Substitutions in a minibinder against a Zn-ribbon OB-fold protein

The target is a Zn-ribbon domain-containing OB-fold protein from Burkholderiaceae, or possibly one domain of it.

Target sequence: MFVPREEGVALLTSCCDACGQVFFPRRQQCLKCGGATRDTEVGPAGRLFSFSTVHMPTVHFKPPYSVGLIELDDGLRIFSPISREEGQAFAVGMPMHARPRVLWTDESGEVDGFEFVPA

Starting binder, the first parent: DPNKIYWRINFKYKDGKEIKTGLLTAVFDKKEKTGKLVVLKGGYTLTIKVKDVTLQDVETMIDVLLPIFRN

All structures and binding effects described here are computed rather than measured.

Step 1. Can I order Thr34Lys without worrying about losing binding?

Result: Yes, predicted binding holds steady. Position 34, on the binder's third strand, makes no lasting contact with the target as threonine or lysine, so the added length and charge have no evident partner. The parent keeps Thr34.

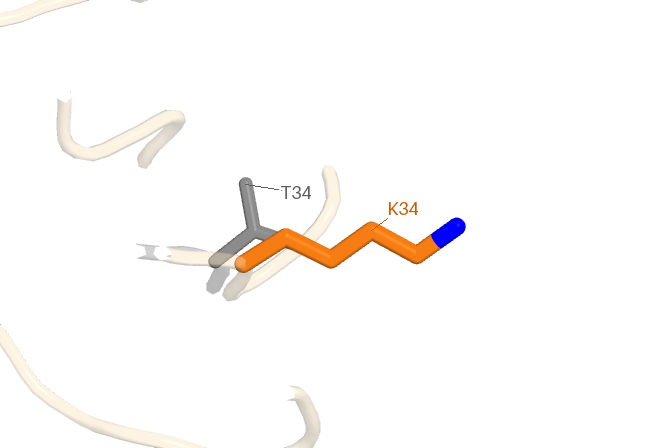
Thr34Lys, with no target residue near enough to draw; close-ups show the old side chain in gray, the new one in orange and target residues in blue. In every panel, a dashed line is a polar contact in that particular model; only those that persist from model to model count as bonds in the text.

Step 2. If Leu46Ala/Phe69Arg were made, would you call the result a stronger or weaker binder?

Result: Much weaker, by prediction. In the parent, Leu46 on the fourth strand rests against the target's Val54, while Phe69 on the helix covers the target's Val54, Met56 and Thr58. The variant cannot be placed reliably on the target. Shrinking one side chain and charging the other probably strips this largely nonpolar patch of its cover, though their shares of the loss are unknown. Neither is kept.

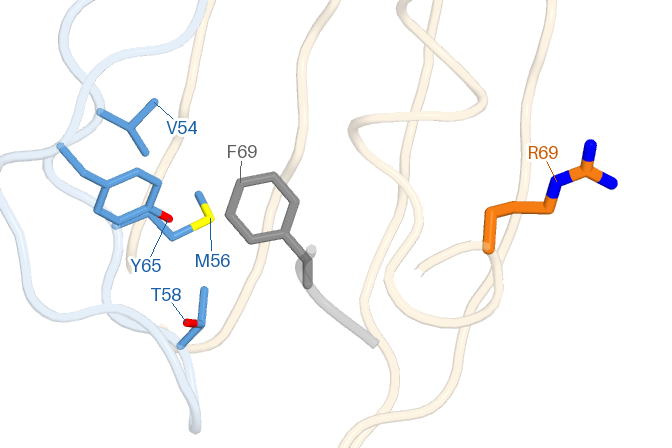
Phe69Arg, laid onto the parent's pose, with target residues Val54, Met56, Thr58 and Tyr65.

Step 3. How is the thermodynamic favourability of binding affected by Leu65Lys?

Result: It is predicted to go down. The binder's Leu65 is one of several helix residues gathered around the target's Phe79. With lysine, the binding arrangement becomes uncertain. A likely reason is that leucine fits closely against the ring, whereas lysine changes that shape and brings a charge that is costly to bury. Leu65 stays.

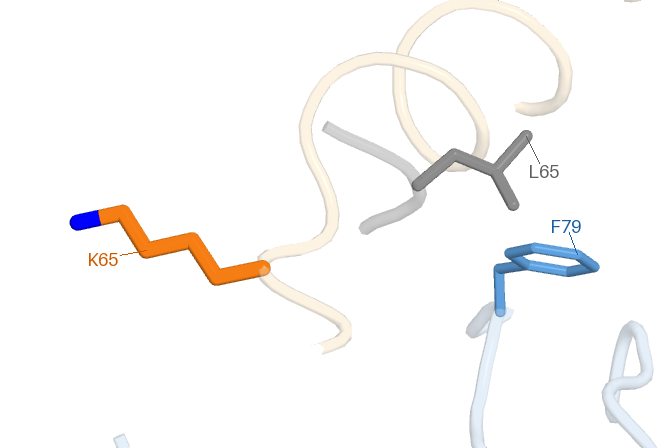
Leu65Lys, laid onto the parent's pose, beside the target's Phe79.

Step 4. Can I order Tyr44Thr/Met61Val and expect to retain binding?

Result: No, predicted binding drops sharply. The binder's Tyr44, on the fourth strand, lies against the target's Met56 and Pro57, and its Met61 reaches from the helix to the target's Leu69 and Phe79. No dependable model of the new complex emerges. Both replacements are shorter and may leave gaps, but either could be the main cause. The parent is unchanged.

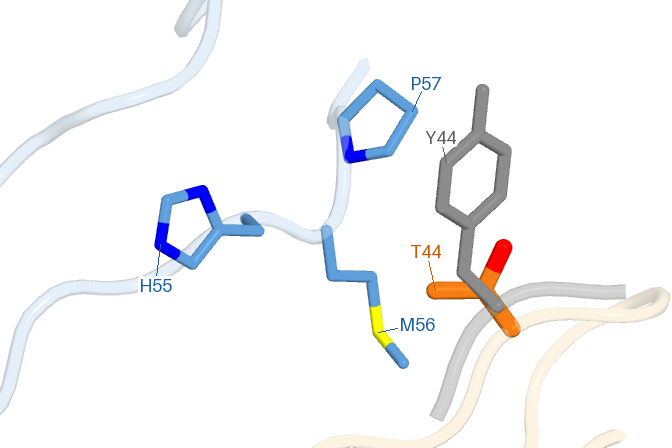
Tyr44Thr with target residues His55, Met56 and Pro57.

Step 5. Would Leu46Ile/Phe69Leu give a stronger or weaker binder?

Result: A far weaker one is predicted. Binder residues 46 and 69 both meet the target's Val54 in the parent, and 69 also meets Met56 and Thr58. Although both remain hydrophobic, the variant has no well-defined position on the target. This suggests that shape matters as well as greasiness, with isoleucine branching closer to the backbone and leucine reaching less far than phenylalanine. The pair is discarded without either being singled out.

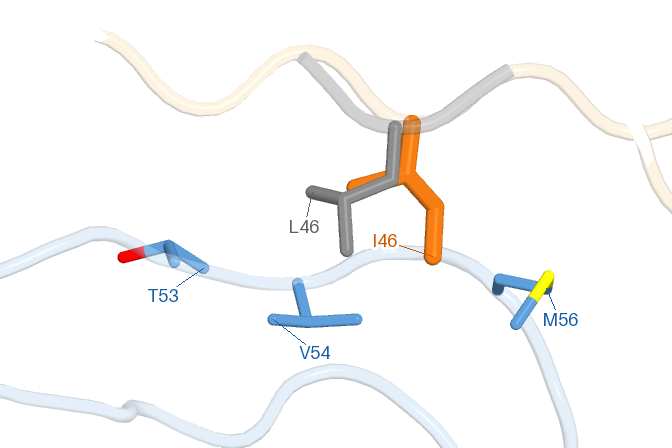
Leu46Ile with target residues Thr53, Val54 and Met56.

Step 6. What does Lys41Arg/Arg70Gln do to the favourability of binding?

Result: It goes up in the prediction. On the binder's third strand, Lys41 leans on the target's Met56 and hydrogen-bonds to the backbone of Pro57. Arginine keeps both interactions and also touches Thr58. Binder position 70 has no persistent target contact before or after, but the neighbouring Asn71 gains a backbone-to-backbone hydrogen bond with the target's Val59 and a contact with His60. Closer engagement of this target loop may explain the gain, which cannot be assigned to one substitution. Both enter the parent.

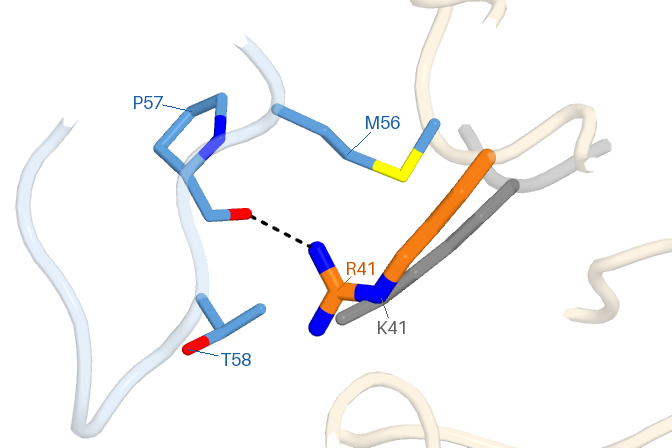
Lys41Arg with target residues Met56, Pro57 and Thr58.

Step 7. Can I order Leu65Ile without putting binding at risk?

Result: No, binding is expected to fall steeply. Isoleucine touches the target's Phe79 just as leucine does. Elsewhere, the binder's Thr60 gains contact with the target's Ile78, while its Ile48 loses the target's Ser52. These small shifts hardly explain so large an effect. Isoleucine's branch near the backbone may sit awkwardly in the helix and disturb the fit. Leu65 remains.

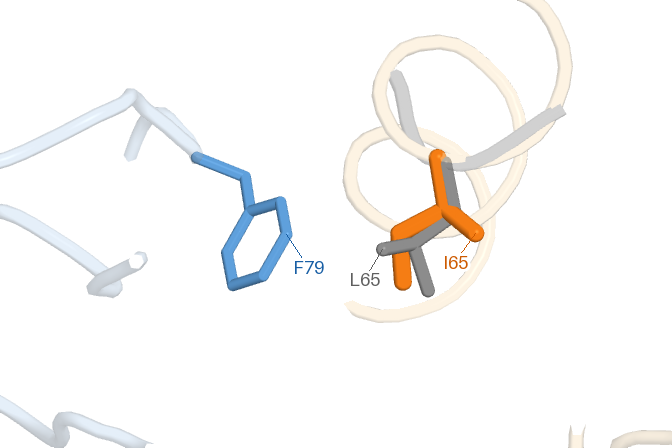
Leu65Ile beside the target's Phe79.

Step 8. If Met61Tyr were made, would you call the binder stronger or weaker?

Result: Much weaker, as modelled. In this parent, Met61 lies against the target's Phe79, and with tyrosine the binder finds no convincing placement. A rigid ring with a hydroxyl may not fit where flexible methionine does. Together with the valine of step 4, which had a companion substitution, this hints at a space with narrow shape requirements. Met61 is retained.

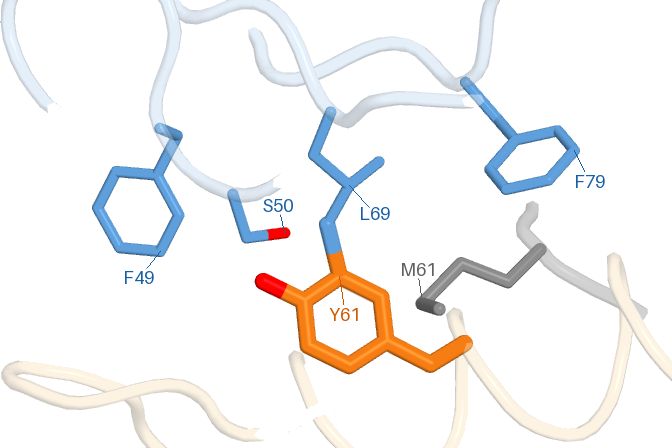
Met61Tyr with target residues Phe49, Ser50, Leu69 and Phe79.

Step 9. How is the favourability of binding affected by Phe69Pro?

Result: The computed favourability goes down a long way. The binder gives up the ring that covers the target's Val54, Met56 and Thr58, and its bound position can no longer be trusted. Proline has little reach and lacks the backbone NH needed for helical hydrogen bonding, so it may both uncover the patch and distort the end of the helix. It is not adopted.

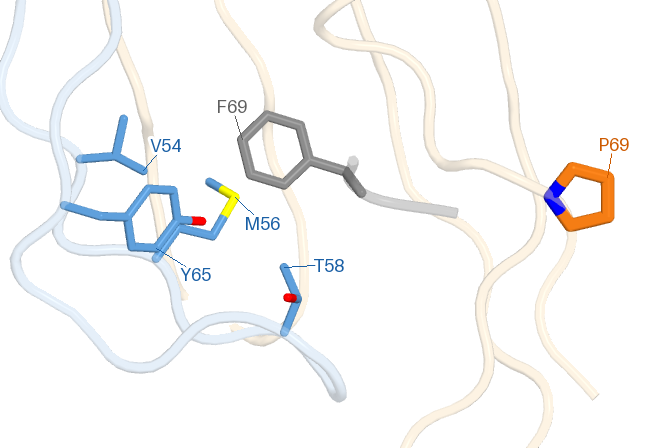
Phe69Pro, laid onto the parent's pose, with target residues Val54, Met56, Thr58 and Tyr65.

Step 10. Can I order Ile48Phe without worrying about binding?

Result: No, a large loss is predicted. Ile48, on the binder's fourth strand, sits against the target's Ser52. Phenylalanine keeps that contact and extends to the target's Val67 and Phe79, so the added contacts do not account for the outcome. The ring may crowd the area around Phe79, which the binder's helix already occupies. The parent keeps Ile48.

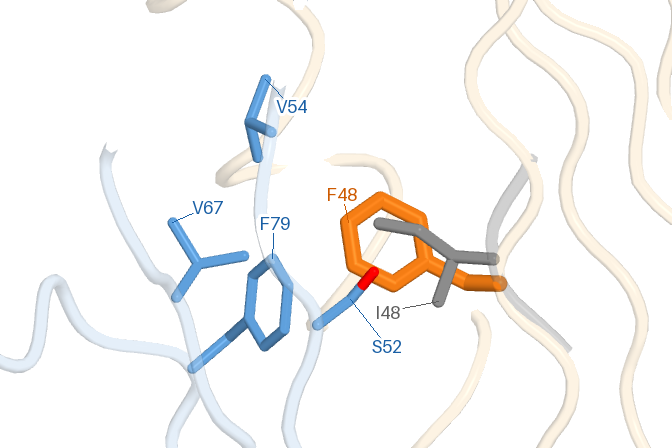
Ile48Phe with target residues Ser52, Val54, Val67 and Phe79.

Step 11. Would you call the Leu46Met/Lys51Arg variant a stronger or weaker binder?

Result: Far weaker, according to the prediction. Both sites are on the binder's fourth strand, where Leu46 contacts the target's Val54 and Lys51 only grazes Phe49. The variant's placement is unresolved. Position 46 is the likelier culprit, since it has the firmer contact and Lys51Arg preserves charge, but it has never been changed alone. Neither substitution is carried forward.

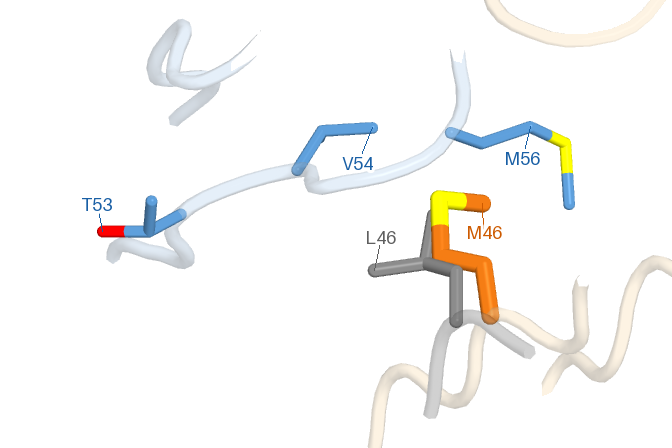
Leu46Met with target residues Thr53, Val54 and Met56.

Step 12. How does the thermodynamic favourability of binding respond to Phe69Met?

Result: It is computed to rise. Of phenylalanine's target partners, Val54, Met56 and Thr58, methionine keeps only Met56. However, the binder's Leu46 now reaches Met56 too, and its Asn71 trades packing against the target's His60 for a backbone-to-backbone hydrogen bond with it. A long, unbranched, nonpolar side chain may let the neighbours settle while still covering Met56, a combination that arginine, leucine and proline do not offer. Met69 joins the parent.

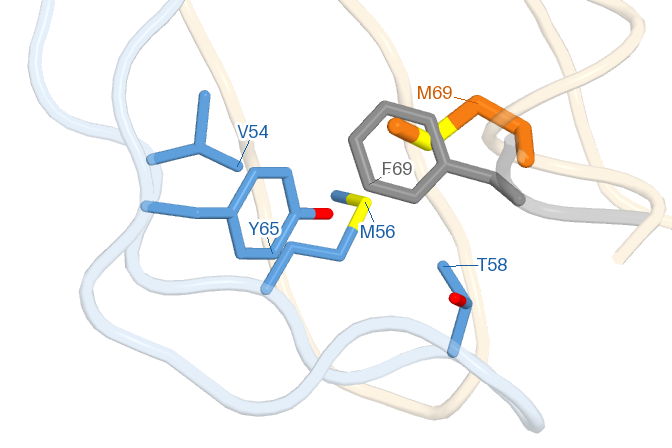
Phe69Met with target residues Val54, Met56, Thr58 and Tyr65.

Step 13. Can I order Thr34Lys/Pro67Phe without fear of losing binding?

Result: Yes, predicted binding improves. Binder position 34 again stays clear of the target. Pro67 has no regular target partner either, but phenylalanine reaches from the helix to the target's Leu103 and Trp104. The binder's Met61 also regains the target's Leu69, while Asn71 loses its backbone bond with the target's Val59. Since Thr34Lys alone was neutral in step 1, Phe67 probably supplies the gain, by covering a further hydrophobic patch and perhaps by relieving the helix of a proline. Both pass into the parent.

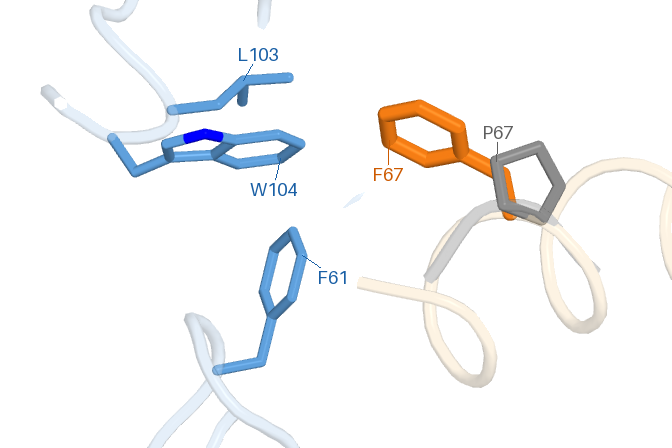
Pro67Phe with target residues Phe61, Leu103 and Trp104.

Step 14. If Asp57Lys were made, would binding be stronger or weaker?

Result: It is predicted to be much weaker. Asp57, on the binder's helix, forms a salt bridge with the target's Arg77. Lysine still lies against Arg77, but puts like charges together, which probably drives the loss. The binder's Leu46 and Thr60 also lose the target's Met56 and Phe79 respectively, although its Val50 picks up the target's Leu69. Asp57 stays.

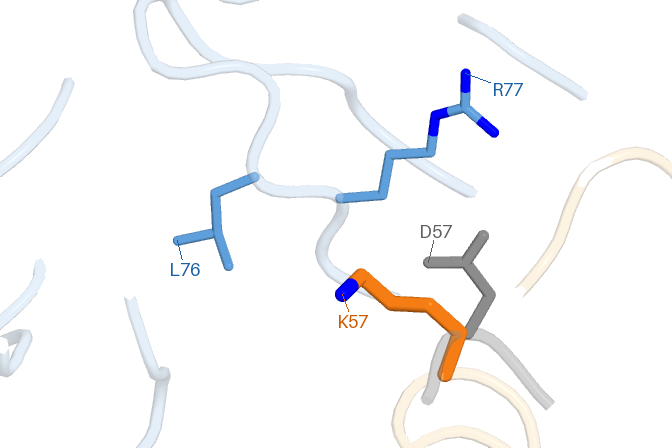
Asp57Lys with target residues Leu76 and Arg77.

Step 15. How is the favourability of binding affected by Arg41Trp?

Result: It falls markedly in the model. Tryptophan keeps arginine's contacts with the target's Met56 and Thr58 and adds packing on Pro57, but loses the hydrogen bond to the Pro57 backbone. Lysine and arginine both make that bond, so a suitably placed donor seems more valuable here than extra nonpolar surface. The parent keeps Arg41.

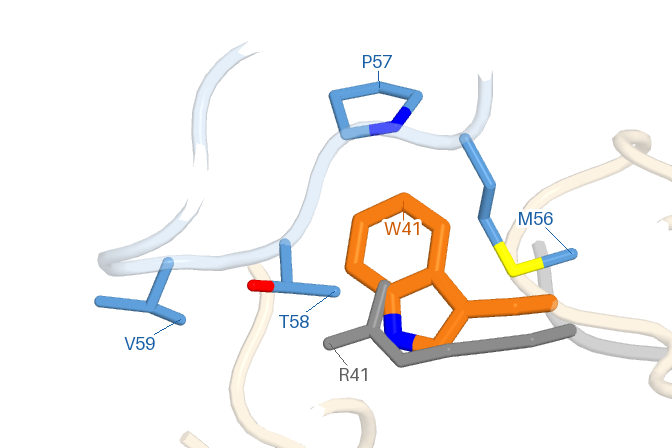
Arg41Trp with target residues Met56, Pro57, Thr58 and Val59.

Step 16. Can I order Asp57Asn/Asn71Asp and count on keeping binding?

Result: No, binding is expected to drop. The binder's Asn57 offers the target's Arg77 a hydrogen bond in place of the salt bridge. At the binder's tip, Asp71 touches the target's Val59 and bonds to its backbone, giving up Asn71's backbone bond with His60 and contact with Trp104. The binder's Thr60 also slips off the target's Phe79. Losing the charge pair would fit with step 14, but either substitution may contribute. Neither is kept.

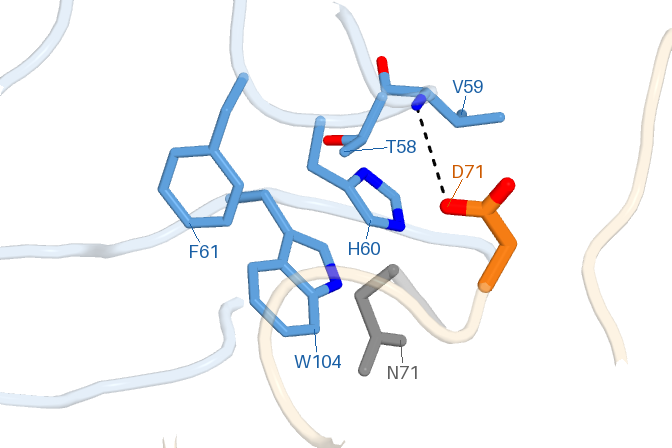
Asn71Asp with target residues Thr58, Val59, His60, Phe61 and Trp104.

Step 17. If Arg41Lys were made, would you call the result stronger or weaker?

Result: Neither; predicted binding is comparable. Lysine loses the target's Thr58 but preserves the Met56 contact and the hydrogen bond to the Pro57 backbone. The Thr58 contact thus appears dispensable in this parent, which cautions against crediting step 6 to arginine alone. Arg41 remains.

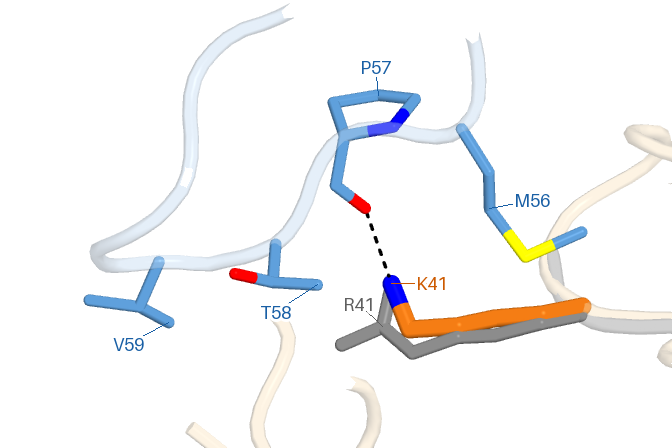
Arg41Lys with target residues Met56, Pro57, Thr58 and Val59.

Step 18. What happens to the thermodynamic favourability of binding with Arg41Tyr/Thr60Ala?

Result: It is essentially unaffected in the prediction. Tyrosine lies against the target's Met56, Pro57 and Thr58 and, unlike tryptophan, keeps the hydrogen bond to the Pro57 backbone. On the helix, Thr60 contacts the target's Ile78 and Phe79, whereas alanine merely brushes Phe79. Position 41 seems to need a donor more than a charge, and position 60 seems forgiving, though a gain at one could mask a loss at the other. The parent is unchanged.

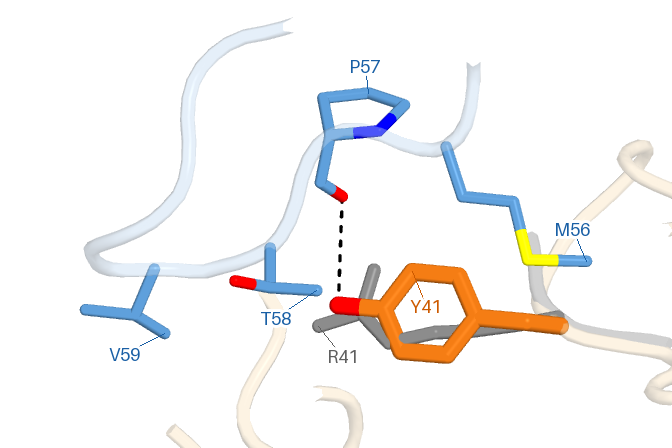
Arg41Tyr with target residues Met56, Pro57, Thr58 and Val59.

Step 19. Can I order Val53Leu without worrying about losing binding?

Result: Yes, binding is predicted to stay about level. In this binder loop, both valine and leucine only skim the target's Phe49, Leu69 and Arg77. The binder's Val50 gains contact with the target's Ser50, with no evident benefit. Position 53 appears too peripheral for this modest change to matter, and Val53 stays.

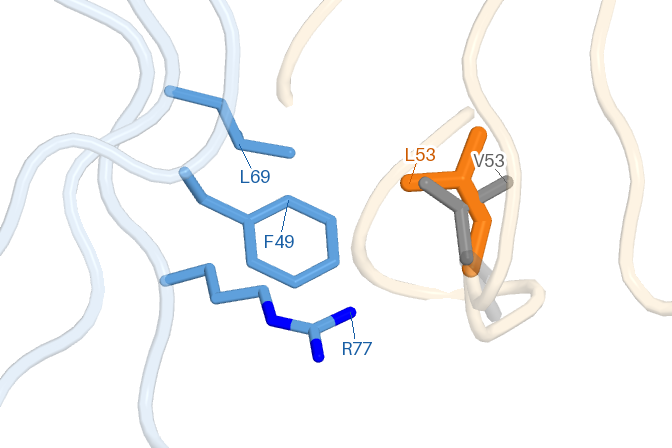
Val53Leu with target residues Phe49, Leu69 and Arg77.

The best design overall is the parent from step 13, carrying Thr34Lys/Lys41Arg/Pro67Phe/Phe69Met/Arg70Gln. It is predicted to bind far better than the starting design, and its interface is modelled with confidence.

Final sequence: DPNKIYWRINFKYKDGKEIKTGLLTAVFDKKEKKGKLVVLRGGYTLTIKVKDVTLQDVETMIDVLLFIMQN

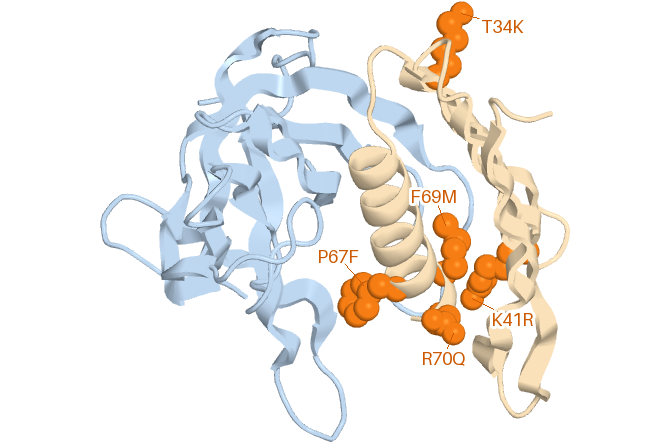
The final complex, with the target in pale blue, the binder in pale orange and side chains that differ from the start as orange spheres.

The predictions favour a binder that covers the target's nonpolar patches with closely fitted side chains. The target's Phe79 is surrounded by binder residues Thr60, Met61, Val64 and Leu65, with methionine preferred at 61 and leucine at 65. The target's stretch from Val54 to Pro57 is covered by Val39, Tyr44, Leu46 and Met69, where flexible methionine outdoes the original ring. Ile48 suits the space by the target's Ser52, and an aromatic side chain at 67 appears to extend the interface usefully onto the target's Leu103 and Trp104.

Among polar interactions, the predictions favour an acidic residue at binder position 57 facing the target's Arg77, and a donor at 41 that reaches the target's Pro57 backbone, whether arginine, lysine or probably tyrosine. Binder positions 34 and 53 tolerate the changes tried.

The predictions disfavour a positive charge at 57, lysine or isoleucine at 65, the rings tried at 48 and 61, tryptophan at 41 and proline at 69. Replacing Tyr44 or Leu46 also looks risky, though each was changed only as part of a pair. On this target, fit and the right polar partner appear to matter more than simply touching more residues.